# Fitting a nanobody to a charged helical surface

A surface rich in charge poses a chemical problem: its polar groups are already well served by water, and a binder must repay the cost of displacing that water. The site studied here, on a sporulation protein from Streptomycetaceae (possibly a single domain of it), mixed arginines and carboxylates with nonpolar side chains, mostly on helices. Every structure and outcome below was computed rather than measured.

Target sequence: MKRGTAAYEAAQEAMAEILLERARNGDRPIQYGELSKLLEEQGHNVPAHSVEMDLLLADVSRQESPDRKKAMLSAMVVFKDPNKREPGAGFYRLAREEFARKGDNMTIWGKEMERLARDYRQG

Starting nanobody (VHH) sequence: QVQLQESGGGLVQAGGSLRLSCAASGRTSRLTIMGWFRQAPGKEREFVATIYRSDGSTYYTDSVKGRFTISRDNAKNTVYLQMNSLKPDDTAVYYCAASDAFSEYVYAEEAYNYWGQGTQVTVSS

Computed backbone of the complex, before any changes:
């Protein structure tokens, strides 16, 4: 699906709702494959390791933080591999380049998880 | 609202060199990647090379590694493709492409949302 189409916007809305609900509940980070499956169950074909997944995650973080001050929802999405249980390279580039986050990857991700709790946790 | 304009295409003998340019204009401040695709007659458009604007990281398709070099001039919002040791198989329309994407899959057309009109490169034997 192509950015700017109705199909893309529907997938973006569905992804935002999934990640917001998890952030509000304080749920663990979701794996790319798990997120892909939830989206497929709602009729959105977003393969776990795809350009579409990367584009949607960036656009959801942008959508939910227009001034770039709120937590990046894409921080909640991580690889399955226990030796790489963290977000992908696209998350860190977005964090540094648009959200002005500072530090190495571990510092950026850890602080972003703290921001998720601050900004979205309800209970 | 980004416009891309390619230049530098033409006819060149096999073994020769050519330098393509792509100037970006409009709202260019959010662009993350700029690169090149090509389409030979009767074939699908294929990835050639891309460069990240922020850190200059480059990616190339295997058939051009060692022969083509992508570079950038951020002050002019321009990228260049230096094509050396050209072969007849390099004959194609070369398209500039750009995006504000944050994806590791920079070889996929879907990562790019701005496209130039293309410039013809013809390599004679």
């Amino acid at each position: 699906m192509k950015r700017g189409t109705a199909a893309y916007e529907a997938a973006q809305e569905a992804m935002a709702e999934i990640l917001l609900e998890r952030a509000r509940n304080g749920d663990r980070p979701i794996q790319y494959g798990e997120l892909s499956k939830l989206l497929e169950e709602q009729g959105h074909n977003v393969p776990a390791h795809s350009v579409e997944m990367d584009l949607l995650l960036a656009d959801v973080s942008r959508q939910e933080s227009p001034d770039r001050k709120k937590a990046m929802l894409s921080a909640m999405v991580v690889f399955k591999d226990p030796n790489k249980r963290e977000p992908g390279a696209g998350f860190y580039r977005l964090a540094r380049e648009e959200f002005a986050r500072k530090g190495d990857n571990m510092t950026i991700w850890g602080k972003e998880m703290e921001r998720l709790a601050r900004d979205y946790r309800q209970g | 609202q980004v416009q891309l304009q390619e230049s530098g295409g033409g006819l060149v003998q096999a073994g020769g060199s050519l330098r393509l340019s792509c100037a970006a204009s409009g709202r260019t401040s959010r662009l993350t990647i700029m690169g090149w695709f090509r389409q030979a007659p009767g074939k699908e458009r294929e990835f050639v090379a891309t460069i990240y604007r922020s850190d200059g990281s480059t990616y190339y398709t295997d058939s051009v590694k060692g022969r083509f070099t992508i570079s950038r001039d951020n002050a002019k919002n321009t990228v260049y493709l230096q094509m050396n040791s050209l072969k007849p198989d390099d004959t194609a329309v070369y398209y500039c492409a750009a995006s504000d994407a944050f994806s590791e899959y920079v070889y996929a057309e879907e990562a790019y949302n701005y496209w130039g009109q293309g410039t013809q490169v013809t390599v004679s034997s």

Residues are numbered sequentially along each chain, not by an antibody scheme, and all substitutions were in the nanobody. Its CDR3 loop initially made most of the contacts, stretching from the target's H49 and V51 across D54 to R62 and the helix bearing R93 and E97, which CDR2 also touched. Each variant was built on and compared with the best design so far, called the current lead.

## 1. Positions 30, 52 and 105

The substitutions R to I at position 30, Y to F at position 52 and Y to H at position 105 together reduced predicted binding. In the starting design, R30 lay near the like charge of target R68, Y52 rested on target R93, and Y105 lay against target H49, S50, V51 and D54. The variant could not be placed reliably, and no single substitution could be blamed. The starting design remained the lead.

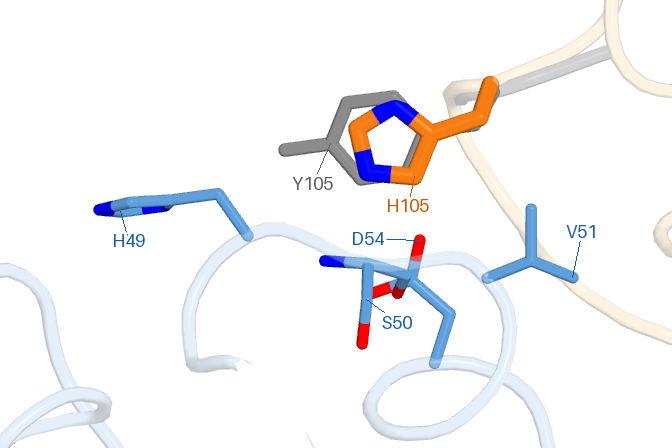
Y to H at position 105 beside target H49, S50, V51 and D54, with the old side chain gray, the new one orange and target residues blue. These views use one predicted model apiece and draw its polar contacts as dashes; the description keeps to bonds found in a majority of the models.

## 2. Position 105

With Y to F at position 105 alone, predicted affinity fell sharply, and the variant was dropped. No dependable binding geometry emerged, although only a hydroxyl had been removed. The ring may have needed some polarity beside target H49, S50 and D54, but the tyrosine's packing contacts did not explain so large a loss.

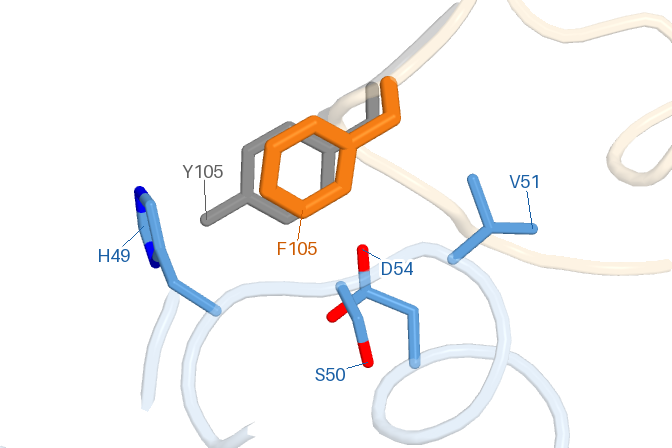
Y to F at position 105, with target H49, S50, V51 and D54.

## 3. Positions 32, 57 and 101

Combining T to Y at position 32, S to N at position 57 and A to V at position 101 improved predicted binding, and all three were carried forward. In CDR1, T32 had only grazed target E97, whereas Y32 lay against target R93 and E97 and hydrogen-bonded to E98. In CDR3, V101 turned alanine's faint contact with target L55 into packing on L55 and A58. N57 in CDR2 made no lasting contact, losing serine's light touch on target R93.

The surrounding interface shifted too. Nanobody R30 gained packing on target E98, F102 exchanged target L94 for A89, and Y105 hydrogen-bonded to the backbone of target H49. Nanobody Y52 lost its packing on target R93, and S54 its hydrogen bond to target E97. Fuller packing at 32 and 101 was a plausible source of the gain, though neither was tested alone.

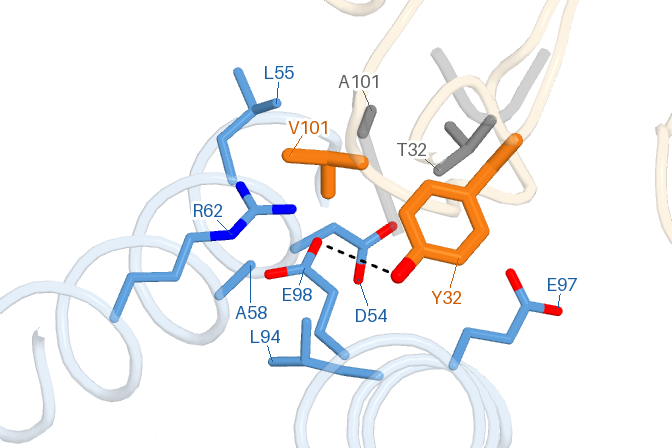
T to Y at position 32 and A to V at position 101, with target L55, A58, E97 and E98 among the residues drawn.

## 4. Position 103

Changing S to G at position 103 was expected to reduce affinity greatly, so the current lead stood. The serine, in CDR3, had sat against target D54 and hydrogen-bonded to it; with glycine, the complex became uncertain. Loss of the hydroxyl probably deprived the carboxylate of a partner, and glycine may also have loosened the loop.

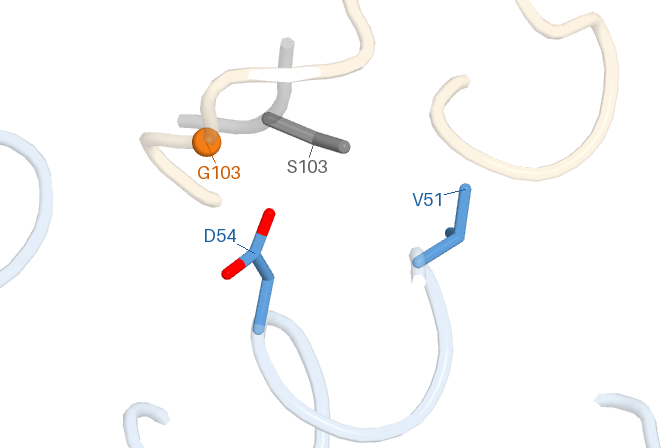
S to G at position 103, with target V51 and D54.

## 5. Position 103

When the substitution was S to T at position 103, predicted affinity rose sharply, and this variant became the current lead. Threonine kept both the hydrogen bond and the packing with target D54, so new partners did not account for the gain. Its branching methyl group may have filled space more snugly or held the hydroxyl in a favorable orientation.

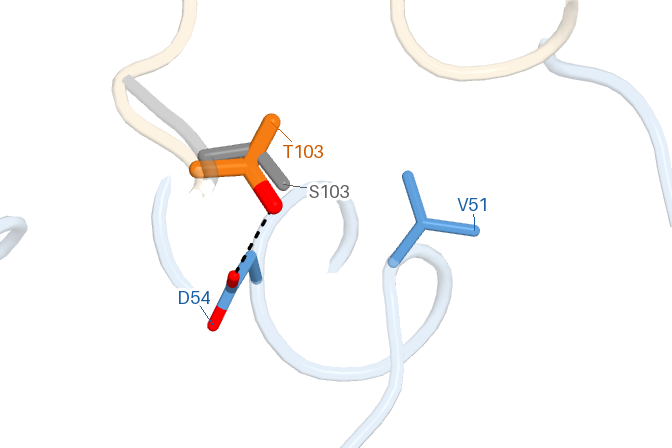
S to T at position 103, with target V51 and D54.

## 6. Positions 108, 110 and 113

Predicted binding was essentially unchanged by A to S at position 108, E to L at position 110 and N to A at position 113, and none was kept. In this later stretch of CDR3, L110 packed against target K2 and V51, which the glutamate had only brushed. Position 108 stayed in faint contact with target V51, as did 113 with target R3. The extra packing brought no evident net benefit.

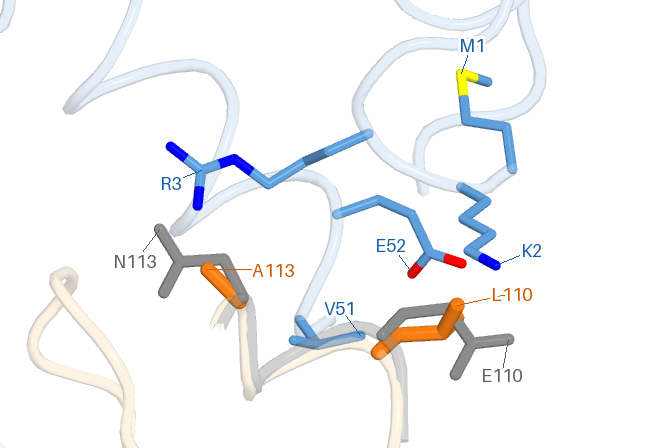
E to L at position 110 and N to A at position 113, with target M1, K2, R3, V51 and E52.

## 7. Positions 32, 103 and 110

A variant with Y to H at position 32, T to A at position 103 and E to Q at position 110 fell far below the current lead in predicted affinity and was discarded. Its placement on the target was unreliable. Alanine could not reproduce threonine's hydrogen bond to target D54, echoing the glycine result, but the smaller ring at 32 might also have covered target R93 and E97 less well. E110 had made only marginal contacts.

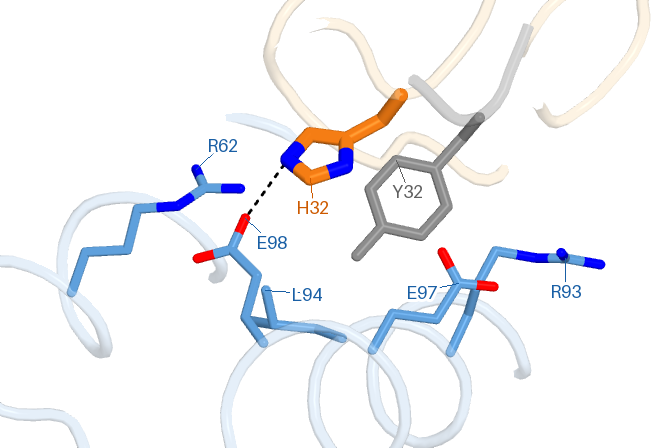
Y to H at position 32, with target R62, R93, L94, E97 and E98.

## 8. Positions 54, 103 and 105

Together, S to R at position 54, T to R at position 103 and Y to V at position 105 were expected to reduce affinity severely, leaving the lead in place. No convincing complex formed in the model. Nanobody S54 had been hydrogen-bonded to target R93, so arginine there risked repulsion. Arginine at 103 complemented target D54 in charge but may have been too long, while valine removed the ring beside target S50 and V51. Any of these could have contributed.

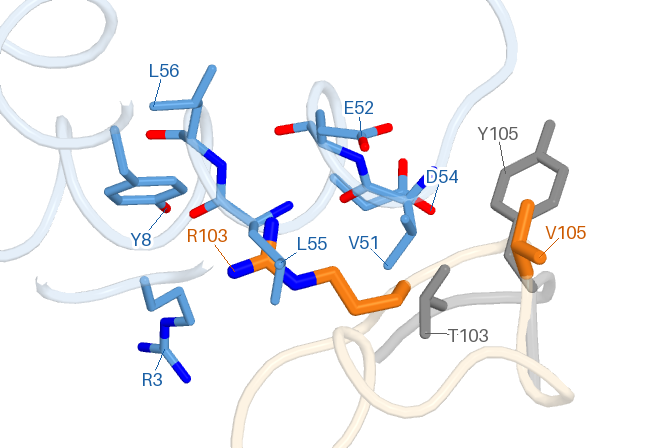
Y to V at position 105 and T to R at position 103, laid onto the earlier design's pose, with target residues including V51, D54 and L55.

## 9. Position 29

After S to D at position 29, predicted affinity stayed about level, and serine was retained. Neither side chain at this CDR1 position held a persistent contact with the target, which probably explained why the added charge mattered so little.

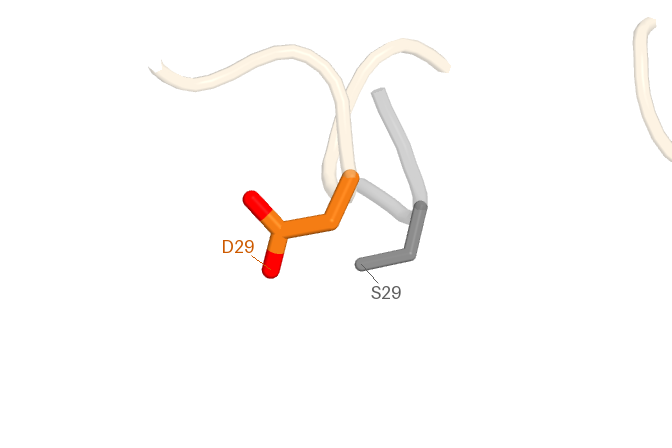
S to D at position 29, with no target residue near enough to be drawn.

## 10. Position 30

Replacing R with Y at position 30 left predicted binding much as it was, and the lead did not change. Tyrosine preserved the packing on target E98 and removed the positive charge near target R68. That apparent repulsion may have been weak, perhaps screened by water.

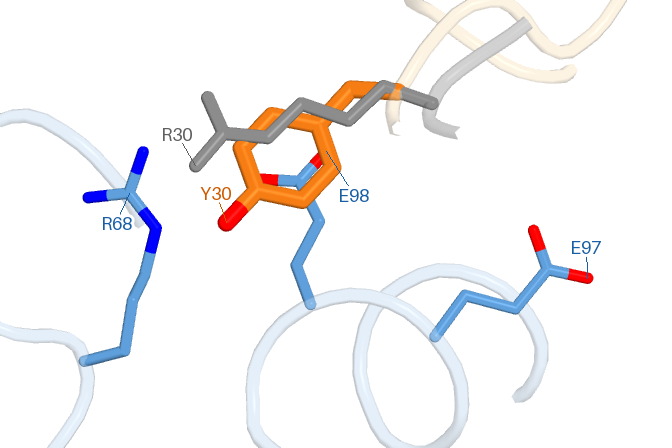
R to Y at position 30, with target R68, E97 and E98.

## 11. Positions 30, 52 and 113

The combination of R to I at position 30, Y to R at position 52 and N to A at position 113 had little effect on predicted affinity and was not adopted. I30 also packed on target E98, suggesting that this contact accepted varied side chains. Position 52 had no stable target contact before or after, and 113 still only skimmed target R3. Nanobody S54 gained packing on target R93, and V101 on target D54, without a net benefit.

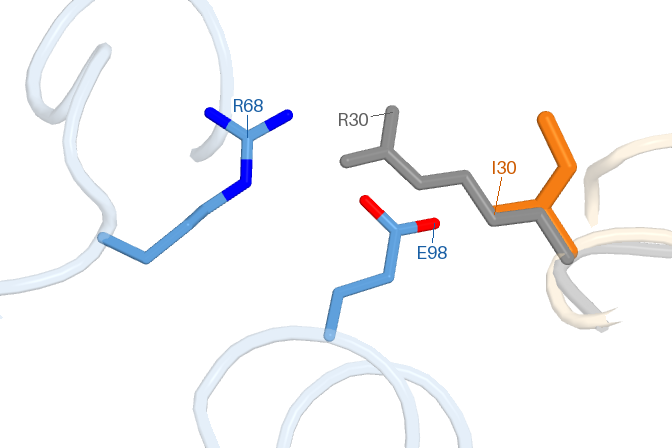
R to I at position 30, with target R68 and E98.

## 12. Positions 100, 102 and 105

Predicted affinity fell steeply with D to Q at position 100, F to L at position 102 and Y to N at position 105, so the lead was retained. The binding mode was left unresolved. D100 had formed salt bridges with target R3 and R62, which neutral glutamine could not replace. F102 had lain on target A89, G90 and R93, where small residues can let a flat ring approach the helix closely. The ring at 105 was also gone, and the separate costs could not be distinguished.

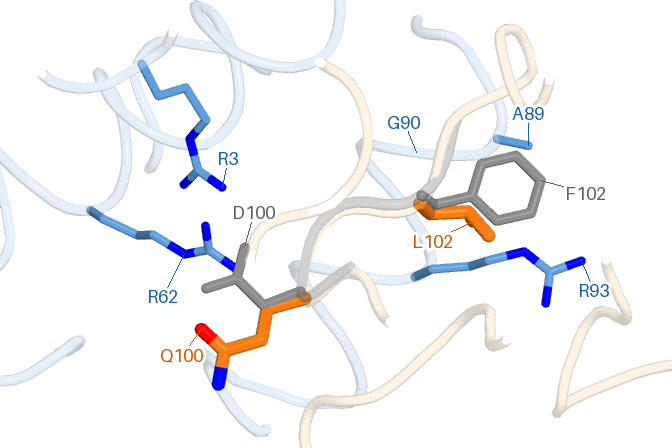
F to L at position 102 and D to Q at position 100, laid onto the earlier design's pose, with target R3, R62, A89, G90 and R93.

## 13. Position 53

Exchanging R for K at position 53, in CDR2, left predicted binding about the same, and arginine stayed. The salt bridge to target E97 disappeared, as did the packing of nanobody R30 on target E98. Both therefore appeared dispensable; an ion pair may gain little over keeping its partners hydrated.

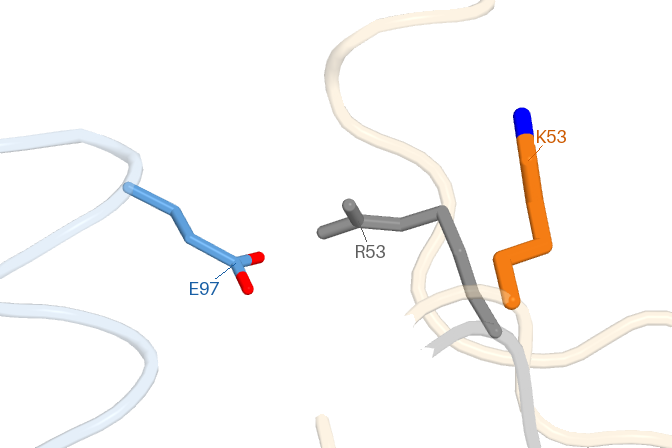
R to K at position 53, with target E97.

## 14. Position 101

The single substitution V to K at position 101 greatly reduced predicted binding and was rejected. Valine had fitted against target L55 and A58, whereas the lysine variant found no trustworthy arrangement. A long, charged side chain was probably ill suited to this nonpolar patch, particularly with target R3 and R62 nearby.

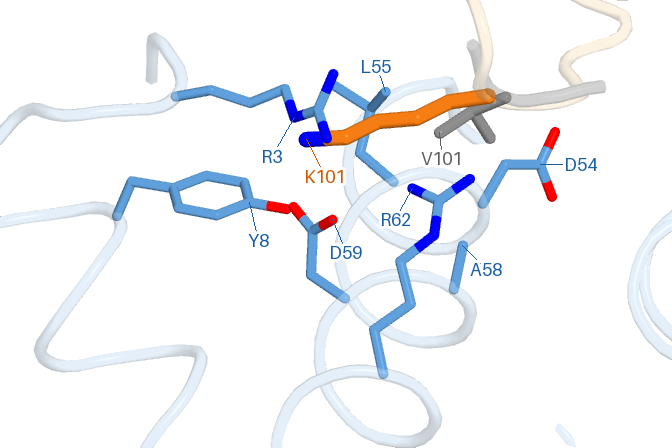
V to K at position 101, laid onto the earlier design's pose, with target residues including R3, L55, A58 and R62.

## 15. Positions 53, 104 and 105

With R to Q at position 53, E to R at position 104 and Y to E at position 105, predicted affinity dropped markedly, and the lead held. Q53 lost the salt bridge to target E97, a loss already tolerated with lysine. R104, like the glutamate before it, scarcely reached target D54. E105 kept packing on target S50 and V51 but lost H49 and D54, while nanobody V101 gained contact with target D54. A carboxylate in place of a ring near that acidic residue was a plausible, unproven cause.

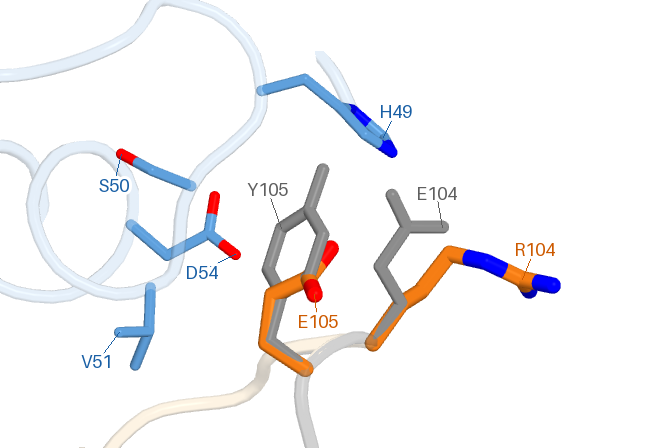
Y to E at position 105 and E to R at position 104, with target H49, S50, V51 and D54.

## 16. Position 100

On its own, D to W at position 100 was expected to reduce affinity substantially, and aspartate was kept. It had bridged target R3 and R62 and also made a backbone hydrogen bond with R62. With tryptophan, the model gave no secure placement. Lost charge pairing, added bulk or both probably accounted for the result.

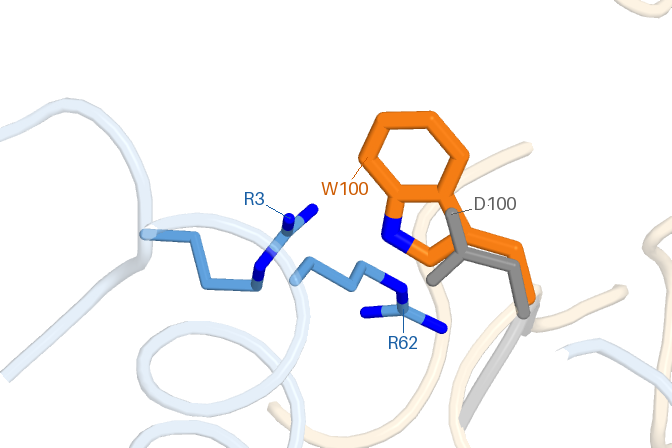
D to W at position 100, with target R3 and R62.

## 17. Positions 105, 108 and 113

Introducing Y to H at position 105, A to E at position 108 and N to A at position 113 improved predicted binding, and all three entered the lead. H105 packed on target S50 and V51, giving up H49 and D54. E108 packed on target V51, which alanine had hardly reached, while A113 remained marginal at target R3.

Alanine at 113 had appeared in two neutral variants, pointing to 105 or 108 without separating them. Glutamate at 105 had kept the same partners as histidine in a far poorer variant, so a neutral, polar ring may have mattered. Histidine had also appeared in variant 1, with different companions and background, showing how little a combined result says about one substitution.

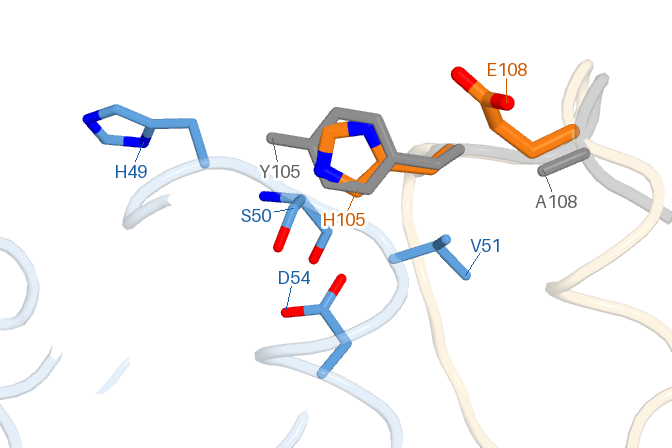
Y to H at position 105 and A to E at position 108, with target H49, S50, V51 and D54.

## What the target favored

Variant 17 was the best design overall, with a confidently modelled interface and predicted binding far above that of the start. It carried the substitutions of variants 3, 5 and 17.

Final nanobody sequence: QVQLQESGGGLVQAGGSLRLSCAASGRTSRLYIMGWFRQAPGKEREFVATIYRSDGNTYYTDSVKGRFTISRDNAKNTVYLQMNSLKPDDTAVYYCAASDVFTEHVYEEEAYAYWGQGTQVTVSS

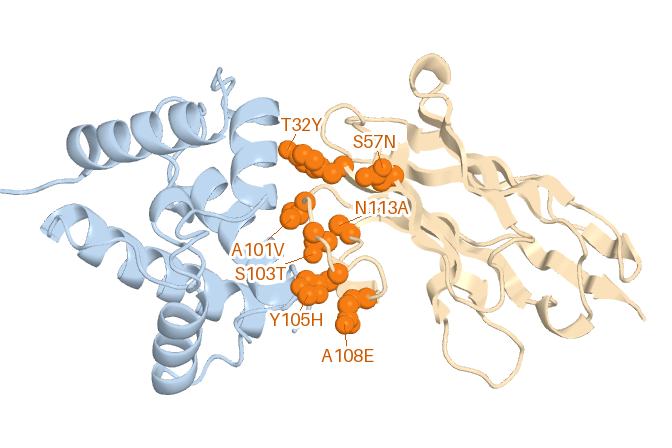
The whole final complex, with the target pale blue, the nanobody pale orange and side chains that differ from the start shown as orange spheres.

The predictions favored an interface carried by the middle of CDR3: aspartate at 100 to pair with target R3 and R62, a compact nonpolar residue at 101 against target L55 and A58, and a small hydroxyl-bearing residue at 103, best threonine, for target D54. At 105 they favored a polar ring, tyrosine or histidine, beside target S50 and V51. Phenylalanine at 102 on target A89, G90 and R93, tyrosine at 32 across target R93, E97 and E98, and glutamate at 108 against target V51 completed the fit, though none was tested alone.

The clearest choices to avoid were tryptophan at 100, lysine at 101, glycine at 103 and phenylalanine at 105. Combinations that removed the hydroxyl at 103 or the ring at 105 also fared badly. Changing position 29, relieving the like charge at 30 or giving up the salt bridge at 53 made little predicted difference. The models rewarded a close match of size and polarity at the center of the site more than adjustments to its outlying charges.